# A nanobody against the HsdM N-terminal domain

The starting design is a nanobody (VHH) that rests its three CDR loops and part of its framework against a largely helical face of a bacterial HsdM N-terminal domain.

Target sequence: MSLNNIVKRLQDVMRNDAGINGDAQRIEQIVWILFLKIYDAKEQEWELENDEYHSILPNFLRWQNWAEDKKDGKAMTGDELLSFVNNELFPTLKNLPISADTPMNQRIIRAAFEDNNNYMKNGVLLRQVINIIDEIDFAHYQWATRLWRYL

Starting nanobody: QVQLQESGGGSVQAGGSLKLSCAASGRIGSIYSMGWFRQAPGQDREFVATILWNGITNYADSVKGRFTISRDNAKNTGYLQMNSLKPEDTAVYYCAANIEDADDPNRWYRYWGQGTQVTVSS

In silico complex, binder last:
């Protein structure tokens, strides 16, 4: 699947959402969703490399636990998903504690989400966007490598 | 297995108050969030309020200042105090919670109650 095809599919879904009003909001929406997928993959690597590593996120906020459609009929969609993102995920990430002892990965997440917003207003369309992004094999895309280095 | 049970619904006159409860039962590890949604006839289900494990609350604009969400972690129970009720608040109210199963650590699930009717008369 080409990058152009993925971008077109994402644009086609997002243009139907009342909260997405142009290219900038579409890009910002994709970036935070992609960030969380890549971050969870990085944490999984850290967990494999070090049995003592513990995630800085509450378990239910990890991509694998709320965003991934495990094909068991339990994936959040619609108003449930929208409420989770707006009222649980974002408030948690925007308010992660920051002190002198705070790990670097926690500082990075806090900073990434301080000025970010969920622009989408339709939870069914948001589920579709998450699923399209979740299908991306980031081993084949240079932009995933850039985000990975930023972490 | 985890279950959510709502209670406290009923009929009141406009300007009245009701307090809804949502009790979680079963093998419960942690409750990360509890919330309320409502659905009026012919309308989509809408968000009302949520409370996080760290005490942060969020409310729909239509209920701010009238409704208060709280939780009692010792009882695994959430509450929605509804004051200054309006006929527009008439709906079935659903509790939702994100709960970790005590028998399966790191497995997190979202649960829903069956709903309780709230009717506000003019």

Residues are numbered sequentially along each chain, without an antibody numbering scheme. Every structure and every effect on binding described here comes from computation, with no experiment behind it.

The binder's Tyr32 and Trp53 lie against target Pro58 and Phe60, while its Trp108 spreads over a patch that includes Phe60, Met76 and Phe84. Binder Ser33 and Asn98 hydrogen-bond to target Glu88, and binder Arg110 forms salt bridges with Glu80 and Glu88. The framework leans on the target helix bearing Glu80, Ser83 and Asn87. This design is the current lead until another outranks it.

## The loops around target Glu88 and Phe60

The first design combines S33Y and N58H, and it ranks lower than the start. Binder Ser33 offers a small hydroxyl to target Glu88, and binder Asn58 rests against target Asn87. The variant cannot be placed reliably on the target. A tyrosine may be too large for the serine's place, though either replacement could be responsible.

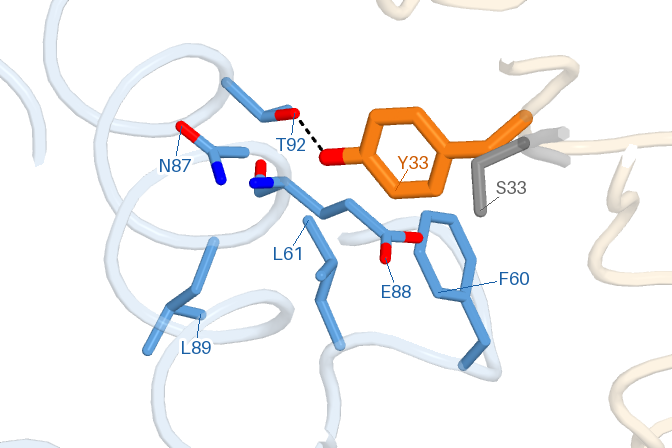
S33Y beside target Phe60, Asn87, Glu88 and Thr92, with the old side chain gray, the new one orange and target residues blue. These views use one predicted model apiece and draw its polar contacts as dashes; the text counts only contacts that most of the models share.

With R107D and W108L, computed binding goes down. Binder Arg107 lies near the like charge of target Lys70, so aspartate looks reasonable on electrostatic grounds. Leucine, however, has much less surface than tryptophan to lay over target Phe60, Trp66, Met76 and Phe84. No dependable complex emerges to show what either new residue does.

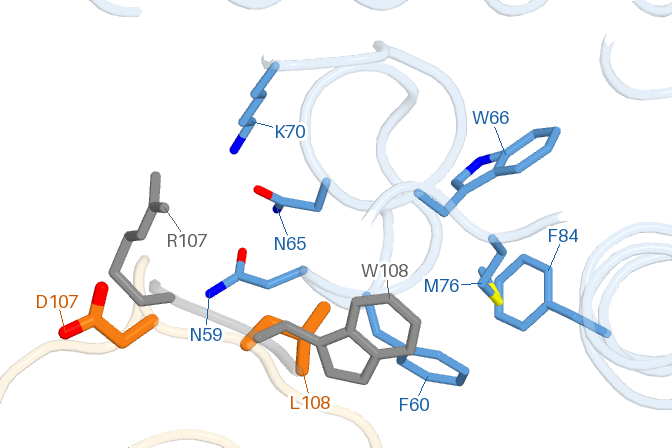
W108L and R107D near target Phe60, Trp66, Lys70, Met76 and Phe84.

The pair Y32L and R110M is predicted to bind worse. It removes an aromatic ring from target Pro58 and Phe60, along with the positive charge that pairs with target Glu80 and Glu88. The new arrangement is uncertain, and the cost cannot be divided between the replacements.

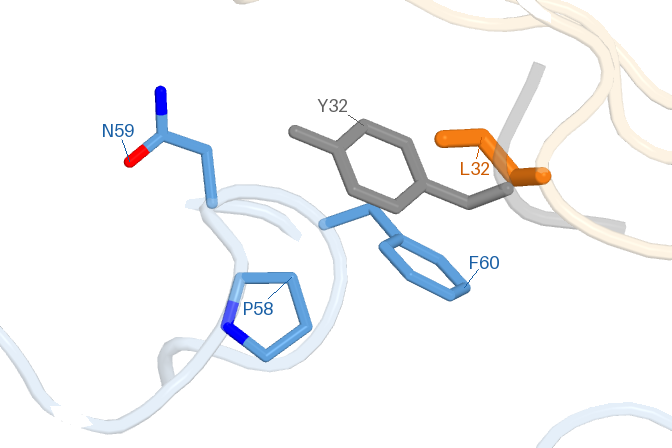
Y32L next to target Pro58, Asn59 and Phe60.

For S33Q alone, the predicted effect is strongly negative. Serine's hydrogen bond to target Glu88 gives way to a complex with no well-defined geometry. Glutamine can also donate hydrogen bonds, so polarity seems insufficient here. Together with the tyrosine variant, this suggests that the side chain must also be short.

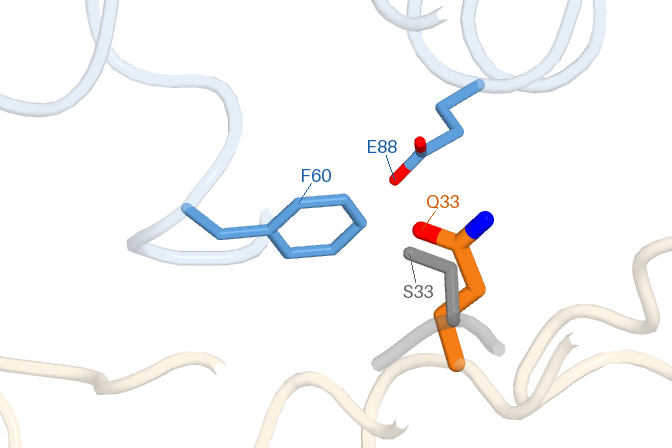
S33Q with target Phe60 and Glu88.

Making W53I and N98H together leaves computed binding about level, and the start remains the current lead. Isoleucine keeps none of the tryptophan's hold on target Pro58, Phe60 and Thr92. Histidine preserves the asparagine's hydrogen bond to target Glu88 and adds ring contact with Phe60 and Phe84. A gain at one site may be offsetting a loss at the other.

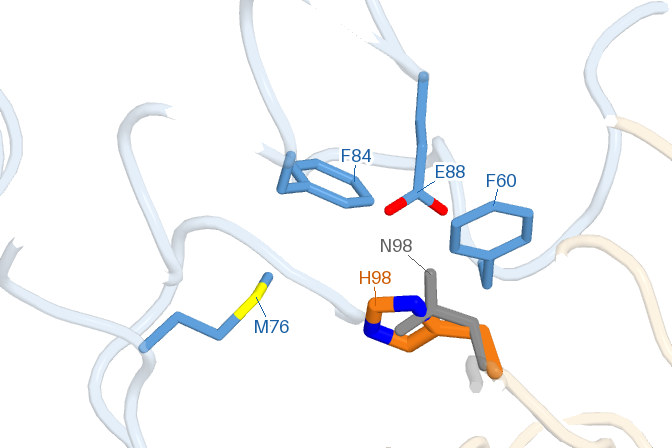
N98H among target Phe60, Met76, Phe84 and Glu88.

The single replacement R110L is predicted to be very harmful. Arginine pairs with target Glu80 and Glu88, whereas the leucine variant finds no convincing way to sit. The likely reason is that leucine offers these carboxylates neither a charge nor a hydrogen bond.

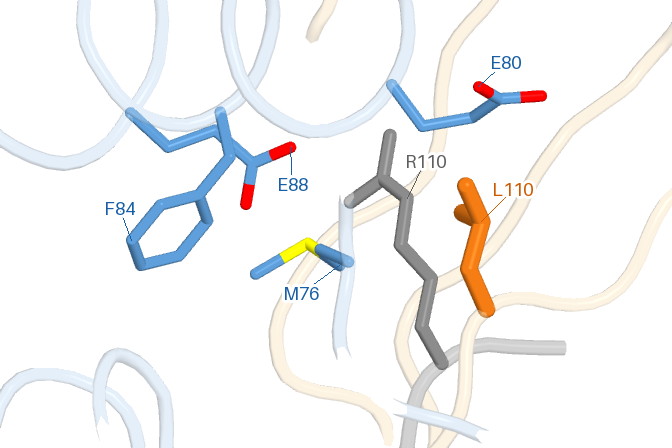
R110L facing target Met76, Glu80, Phe84 and Glu88.

Y32N is predicted to be harmless, with no real gain, and is not kept. The smaller asparagine still meets target Phe60 but lets go of Pro58. Elsewhere, binder Asn58 reaches target Pro91, and binder Arg107 approaches the like charge of target Lys74. An aromatic ring appears dispensable at position 32.

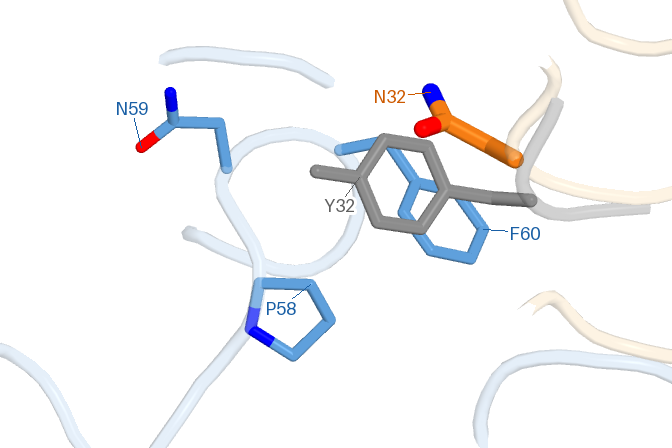
Y32N alongside target Pro58, Asn59 and Phe60.

With N98R, computed binding goes up. The hydrogen bond to target Glu88 becomes a salt bridge, and the longer side chain lies against target Phe60. Binder Phe47 also gains a backbone hydrogen bond with target Asp79, and binder Leu52 meets target Pro91. Arginine probably suits this spot because it serves both an acid and a neighbouring aromatic ring. This design becomes the current lead.

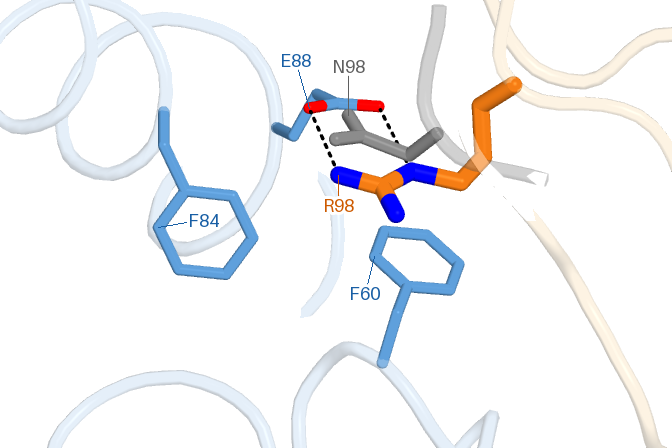
N98R near target Phe60, Phe84 and Glu88.

## CDR3 and its neighbours in CDR1 and CDR2

Adding S33R and W108P gives a design that ranks far lower. In the current lead, Ser33 bonds to target Glu88, while Trp108 covers target Pro58 and Phe60 and makes a backbone hydrogen bond with Asn59. The variant's placement is unresolved. Arginine may crowd position 33 despite its complementary charge, and proline, which lacks a backbone NH, may distort CDR3.

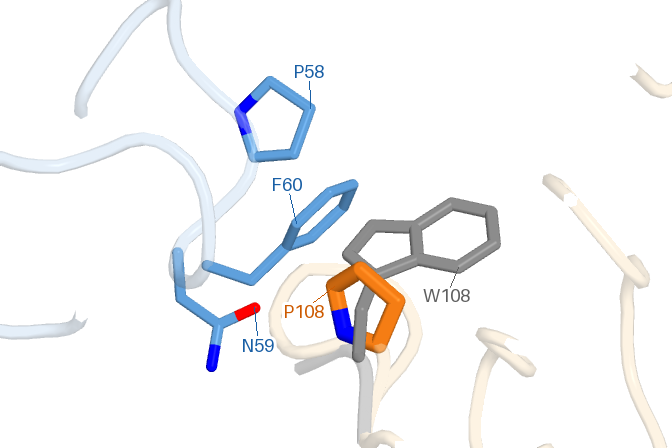
W108P laid onto the earlier design's pose, with target Pro58, Asn59 and Phe60.

Y32F with N106K has an essentially neutral predicted effect, and neither is carried forward. Phenylalanine loses the tyrosine's hydrogen bond to target Thr92, but stays against Phe60 and Thr92 and also meets Glu88. Binder position 106 only grazes the target as either asparagine or lysine, which may explain why the added charge matters little.

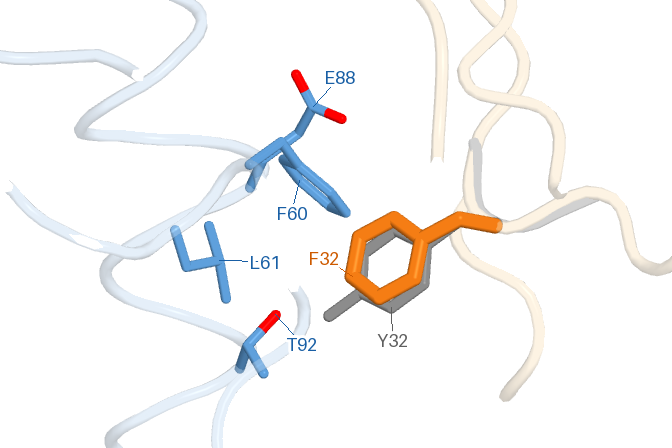
Y32F among target Phe60, Leu61, Glu88 and Thr92.

The design with R98N and E100Q is predicted to bind much worse. It gives up the arginine that engages target Phe60 and Glu88, and no trustworthy arrangement results. Since binder Glu100 has no lasting contact with the target, the reversal at 98 is the more obvious suspect, although an indirect effect of E100Q on the loop remains possible.

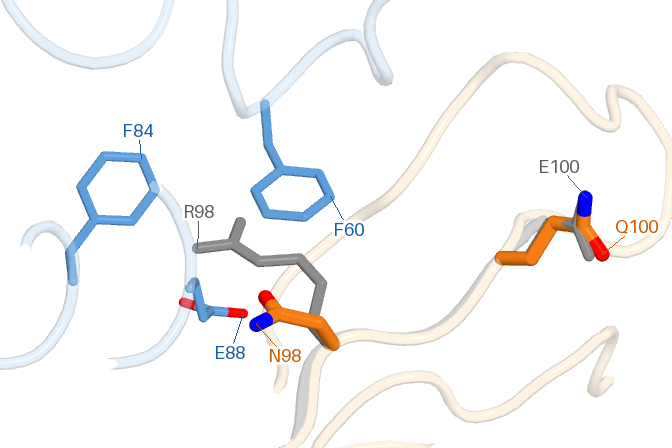
R98N and E100Q laid onto the earlier design's pose, near target Phe60, Phe84 and Glu88.

L52I and R110K together have a negative predicted effect. Isoleucine touches target Pro91 just as leucine does. Lysine retains the salt bridge to target Glu80 but loses the one to Glu88. That difference points toward position 110, where a compact amino group may be unable to span the acids as arginine's broad guanidinium does.

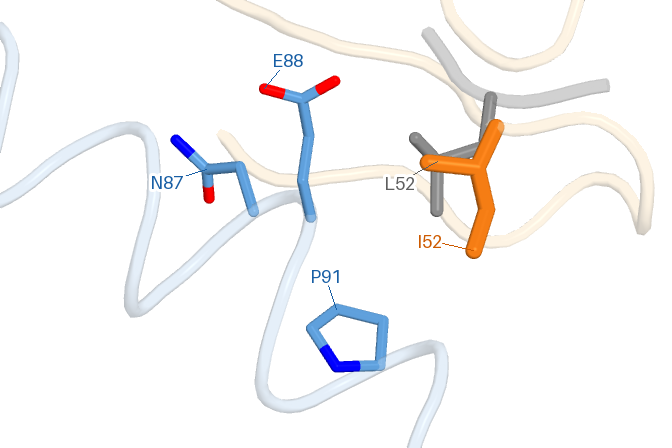
L52I beside target Asn87, Glu88 and Pro91.

## The patch around target Pro58 and Phe60

The combination of Y32N and W108N ranks higher. Asn32 keeps contact with target Phe60 but loses the tyrosine's bond to Thr92, and Asn108 merely brushes Phe60 where tryptophan covered both it and Pro58. The whole binder shifts: its Leu52 gains target Glu88 and Thr92 and its Trp53 gains Pro58, while the framework releases target Asp79 and Ser83.

The local losses do not explain the improvement. Smaller side chains may let CDR2 settle more favorably, but neither replacement is tested alone in this background. Both join Arg98 in the current lead.

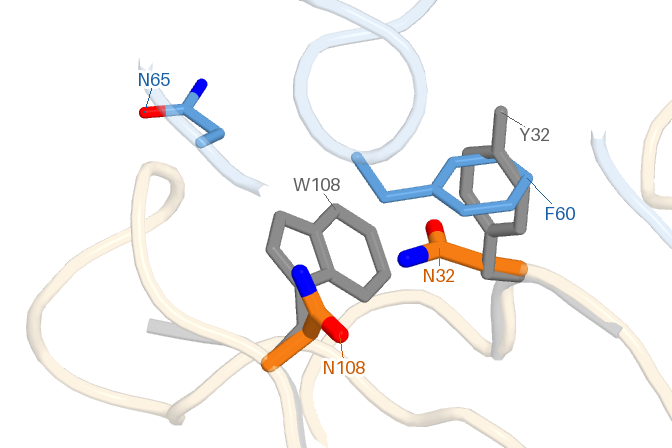
Y32N and W108N near target Phe60 and Asn65, with the old binder laid onto the new pose.

When W53L and N106S are added, computed binding goes down sharply. Binder Trp53 spans target Pro58, Phe60, Leu61 and Thr92, and leucine holds on to none of them. Binder Ile56 moves from target Asn95 to Thr92, and binder Leu52 and Arg107 pick up contacts, evidently without making up the difference. Position 106 stays marginal, so the missing indole is the likelier cause.

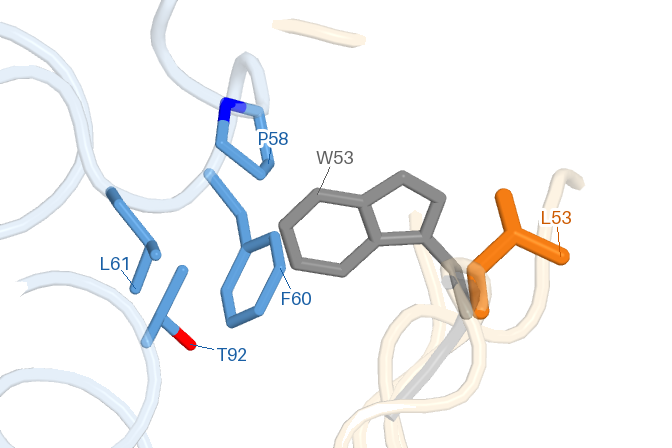
W53L with target Pro58, Phe60, Leu61 and Thr92.

N32Y and R98N, which restore starting residues, are together predicted to be very harmful. The binder shifts again, with Tyr32 on target Pro58 and Phe60. Asn98 still meets target Phe60, but it loses Phe84 and offers Glu88 a hydrogen bond in place of a salt bridge. This agrees with the earlier advantage of arginine over asparagine, though the tyrosine and the shift may contribute.

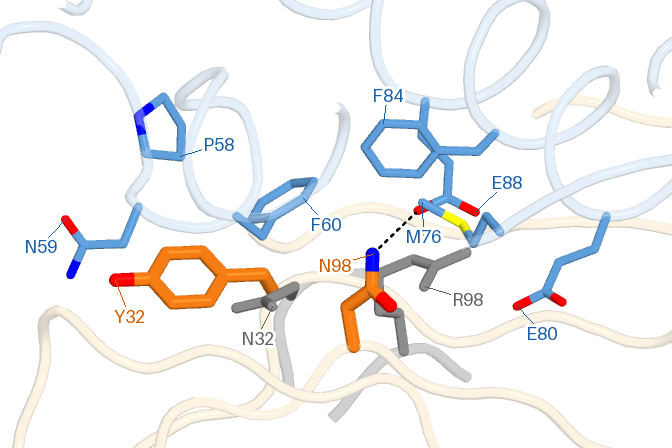
R98N and N32Y among target Pro58, Phe60, Phe84 and Glu88.

A design carrying N32W and N108L ranks far lower than the current lead. Trp32 trades the asparagine's contact with target Phe60 for Pro58, Leu61 and a hydrogen bond to Glu88, while Leu108 rests more fully on Phe60. Meanwhile binder Trp53 loses target Phe60 and Leu61, and binder Pro105 loses a backbone hydrogen bond with target Asn59. The new tryptophan may be competing with Trp53 for the same surface.

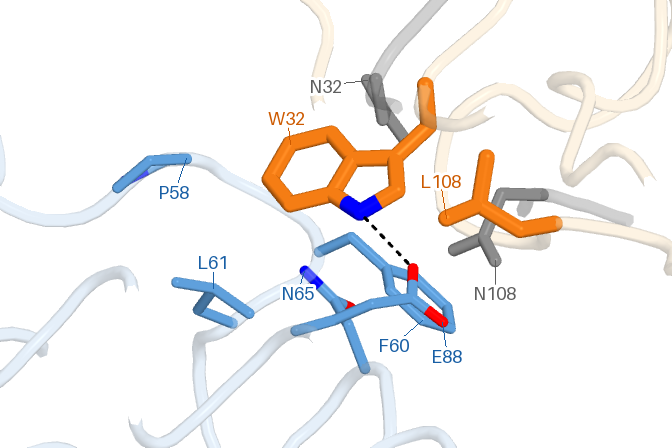
N32W and N108L near target Pro58, Phe60, Leu61, Asn65 and Glu88.

N32F with N106S is predicted to bind about as well as the current lead, which stays in place. Phenylalanine extends from target Phe60 to Pro58, Leu61 and Glu88, while Ser106 gives up the asparagine's faint contacts. Binder Trp53 and Pro105 suffer the same losses as in the preceding design, so those alone cannot explain its large drop. Phenylalanine may compensate better because it remains on target Phe60, or Leu108 may have carried a cost of its own.

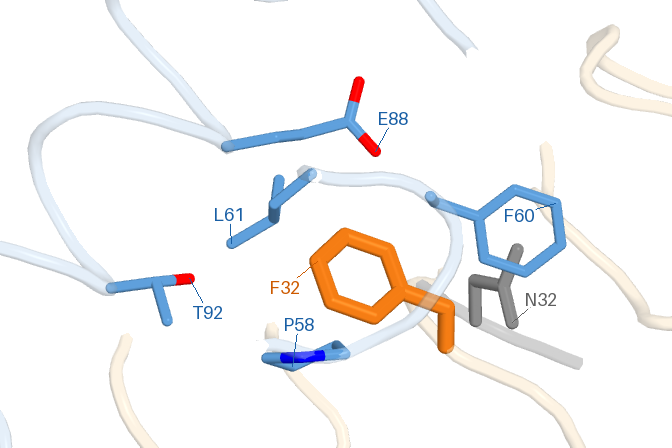
N32F among target Pro58, Phe60, Leu61, Glu88 and Thr92.

## The base of CDR3 at target Phe84 and Glu88

For R98L with R110Y, the predicted effect is positive. Leu98 gives up the salt bridge to target Glu88 but stays against Phe60 and Phe84. Arg110, which in the current lead only leans on target Glu80, becomes a tyrosine that lies against Met76, Glu80 and Phe84 and hydrogen-bonds to Glu88 and the Phe84 backbone. Elsewhere CDR3 gains contacts with target Asn59, Asn65 and Lys74, while CDR2 loses some with Leu61, Pro91 and Thr92.

The replacements appear to share the work, with leucine covering the aromatic rings and tyrosine taking over as a polar partner for target Glu88. Neither is tested alone, so the gain belongs to the pair, and both are kept.

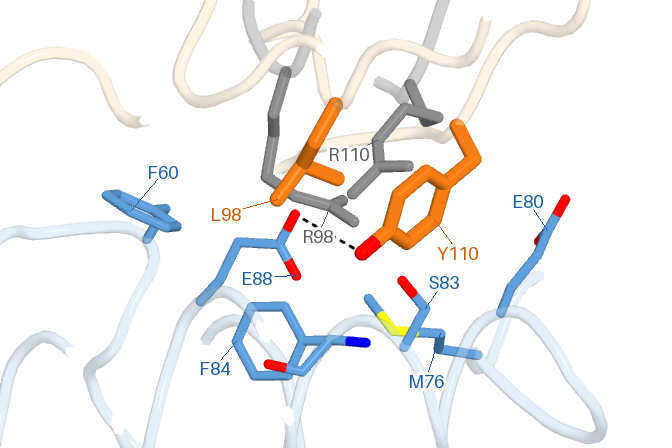
R98L and R110Y facing target Phe60, Met76, Glu80, Phe84 and Glu88.

## The interface as a whole

This last design is the best overall. It carries Y32N, N98L, W108N and R110Y, has a confidently modelled interface, and is predicted to bind far better than the start.

Final nanobody: QVQLQESGGGSVQAGGSLKLSCAASGRIGSINSMGWFRQAPGQDREFVATILWNGITNYADSVKGRFTISRDNAKNTGYLQMNSLKPEDTAVYYCAALIEDADDPNRNYYYWGQGTQVTVSS

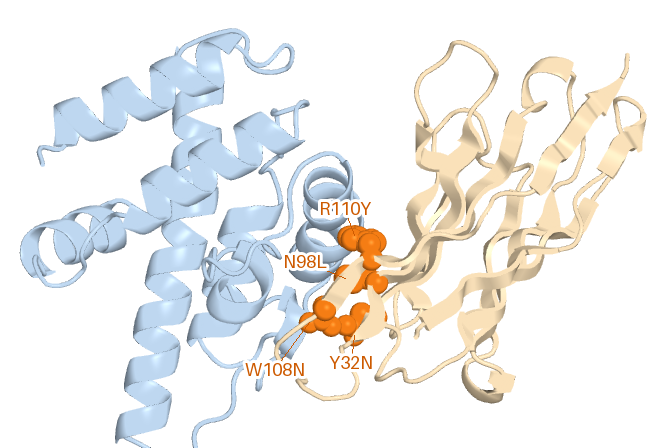
The final complex, with the target pale blue, the binder pale orange and the side chains that differ from the start as orange spheres.

The predictions favor a binder that covers target Phe60 and Phe84 while giving the adjacent Glu88 polar partners. Binder positions 98 and 110 are best chosen together. Arginine outranks asparagine at 98, and leucine there with tyrosine at 110 outranks the arginine pair. Position 110 seems to need a long side chain with a hydrogen-bond donor able to reach target Glu88: leucine alone is strongly disfavored, and designs containing methionine or lysine also rank lower.

The predictions also favor keeping the small Ser33 against target Glu88 and the broad Trp53 over target Pro58, Phe60 and Thr92. Every design that enlarges residue 33 ranks lower, and loss of Trp53 is tolerated only alongside N98H. Binder position 32 is more permissive, accepting asparagine, phenylalanine or tyrosine according to context. Small asparagines at both 32 and 108 are the preferred combination, and the bulkier pairing of tryptophan and leucine there is one to avoid.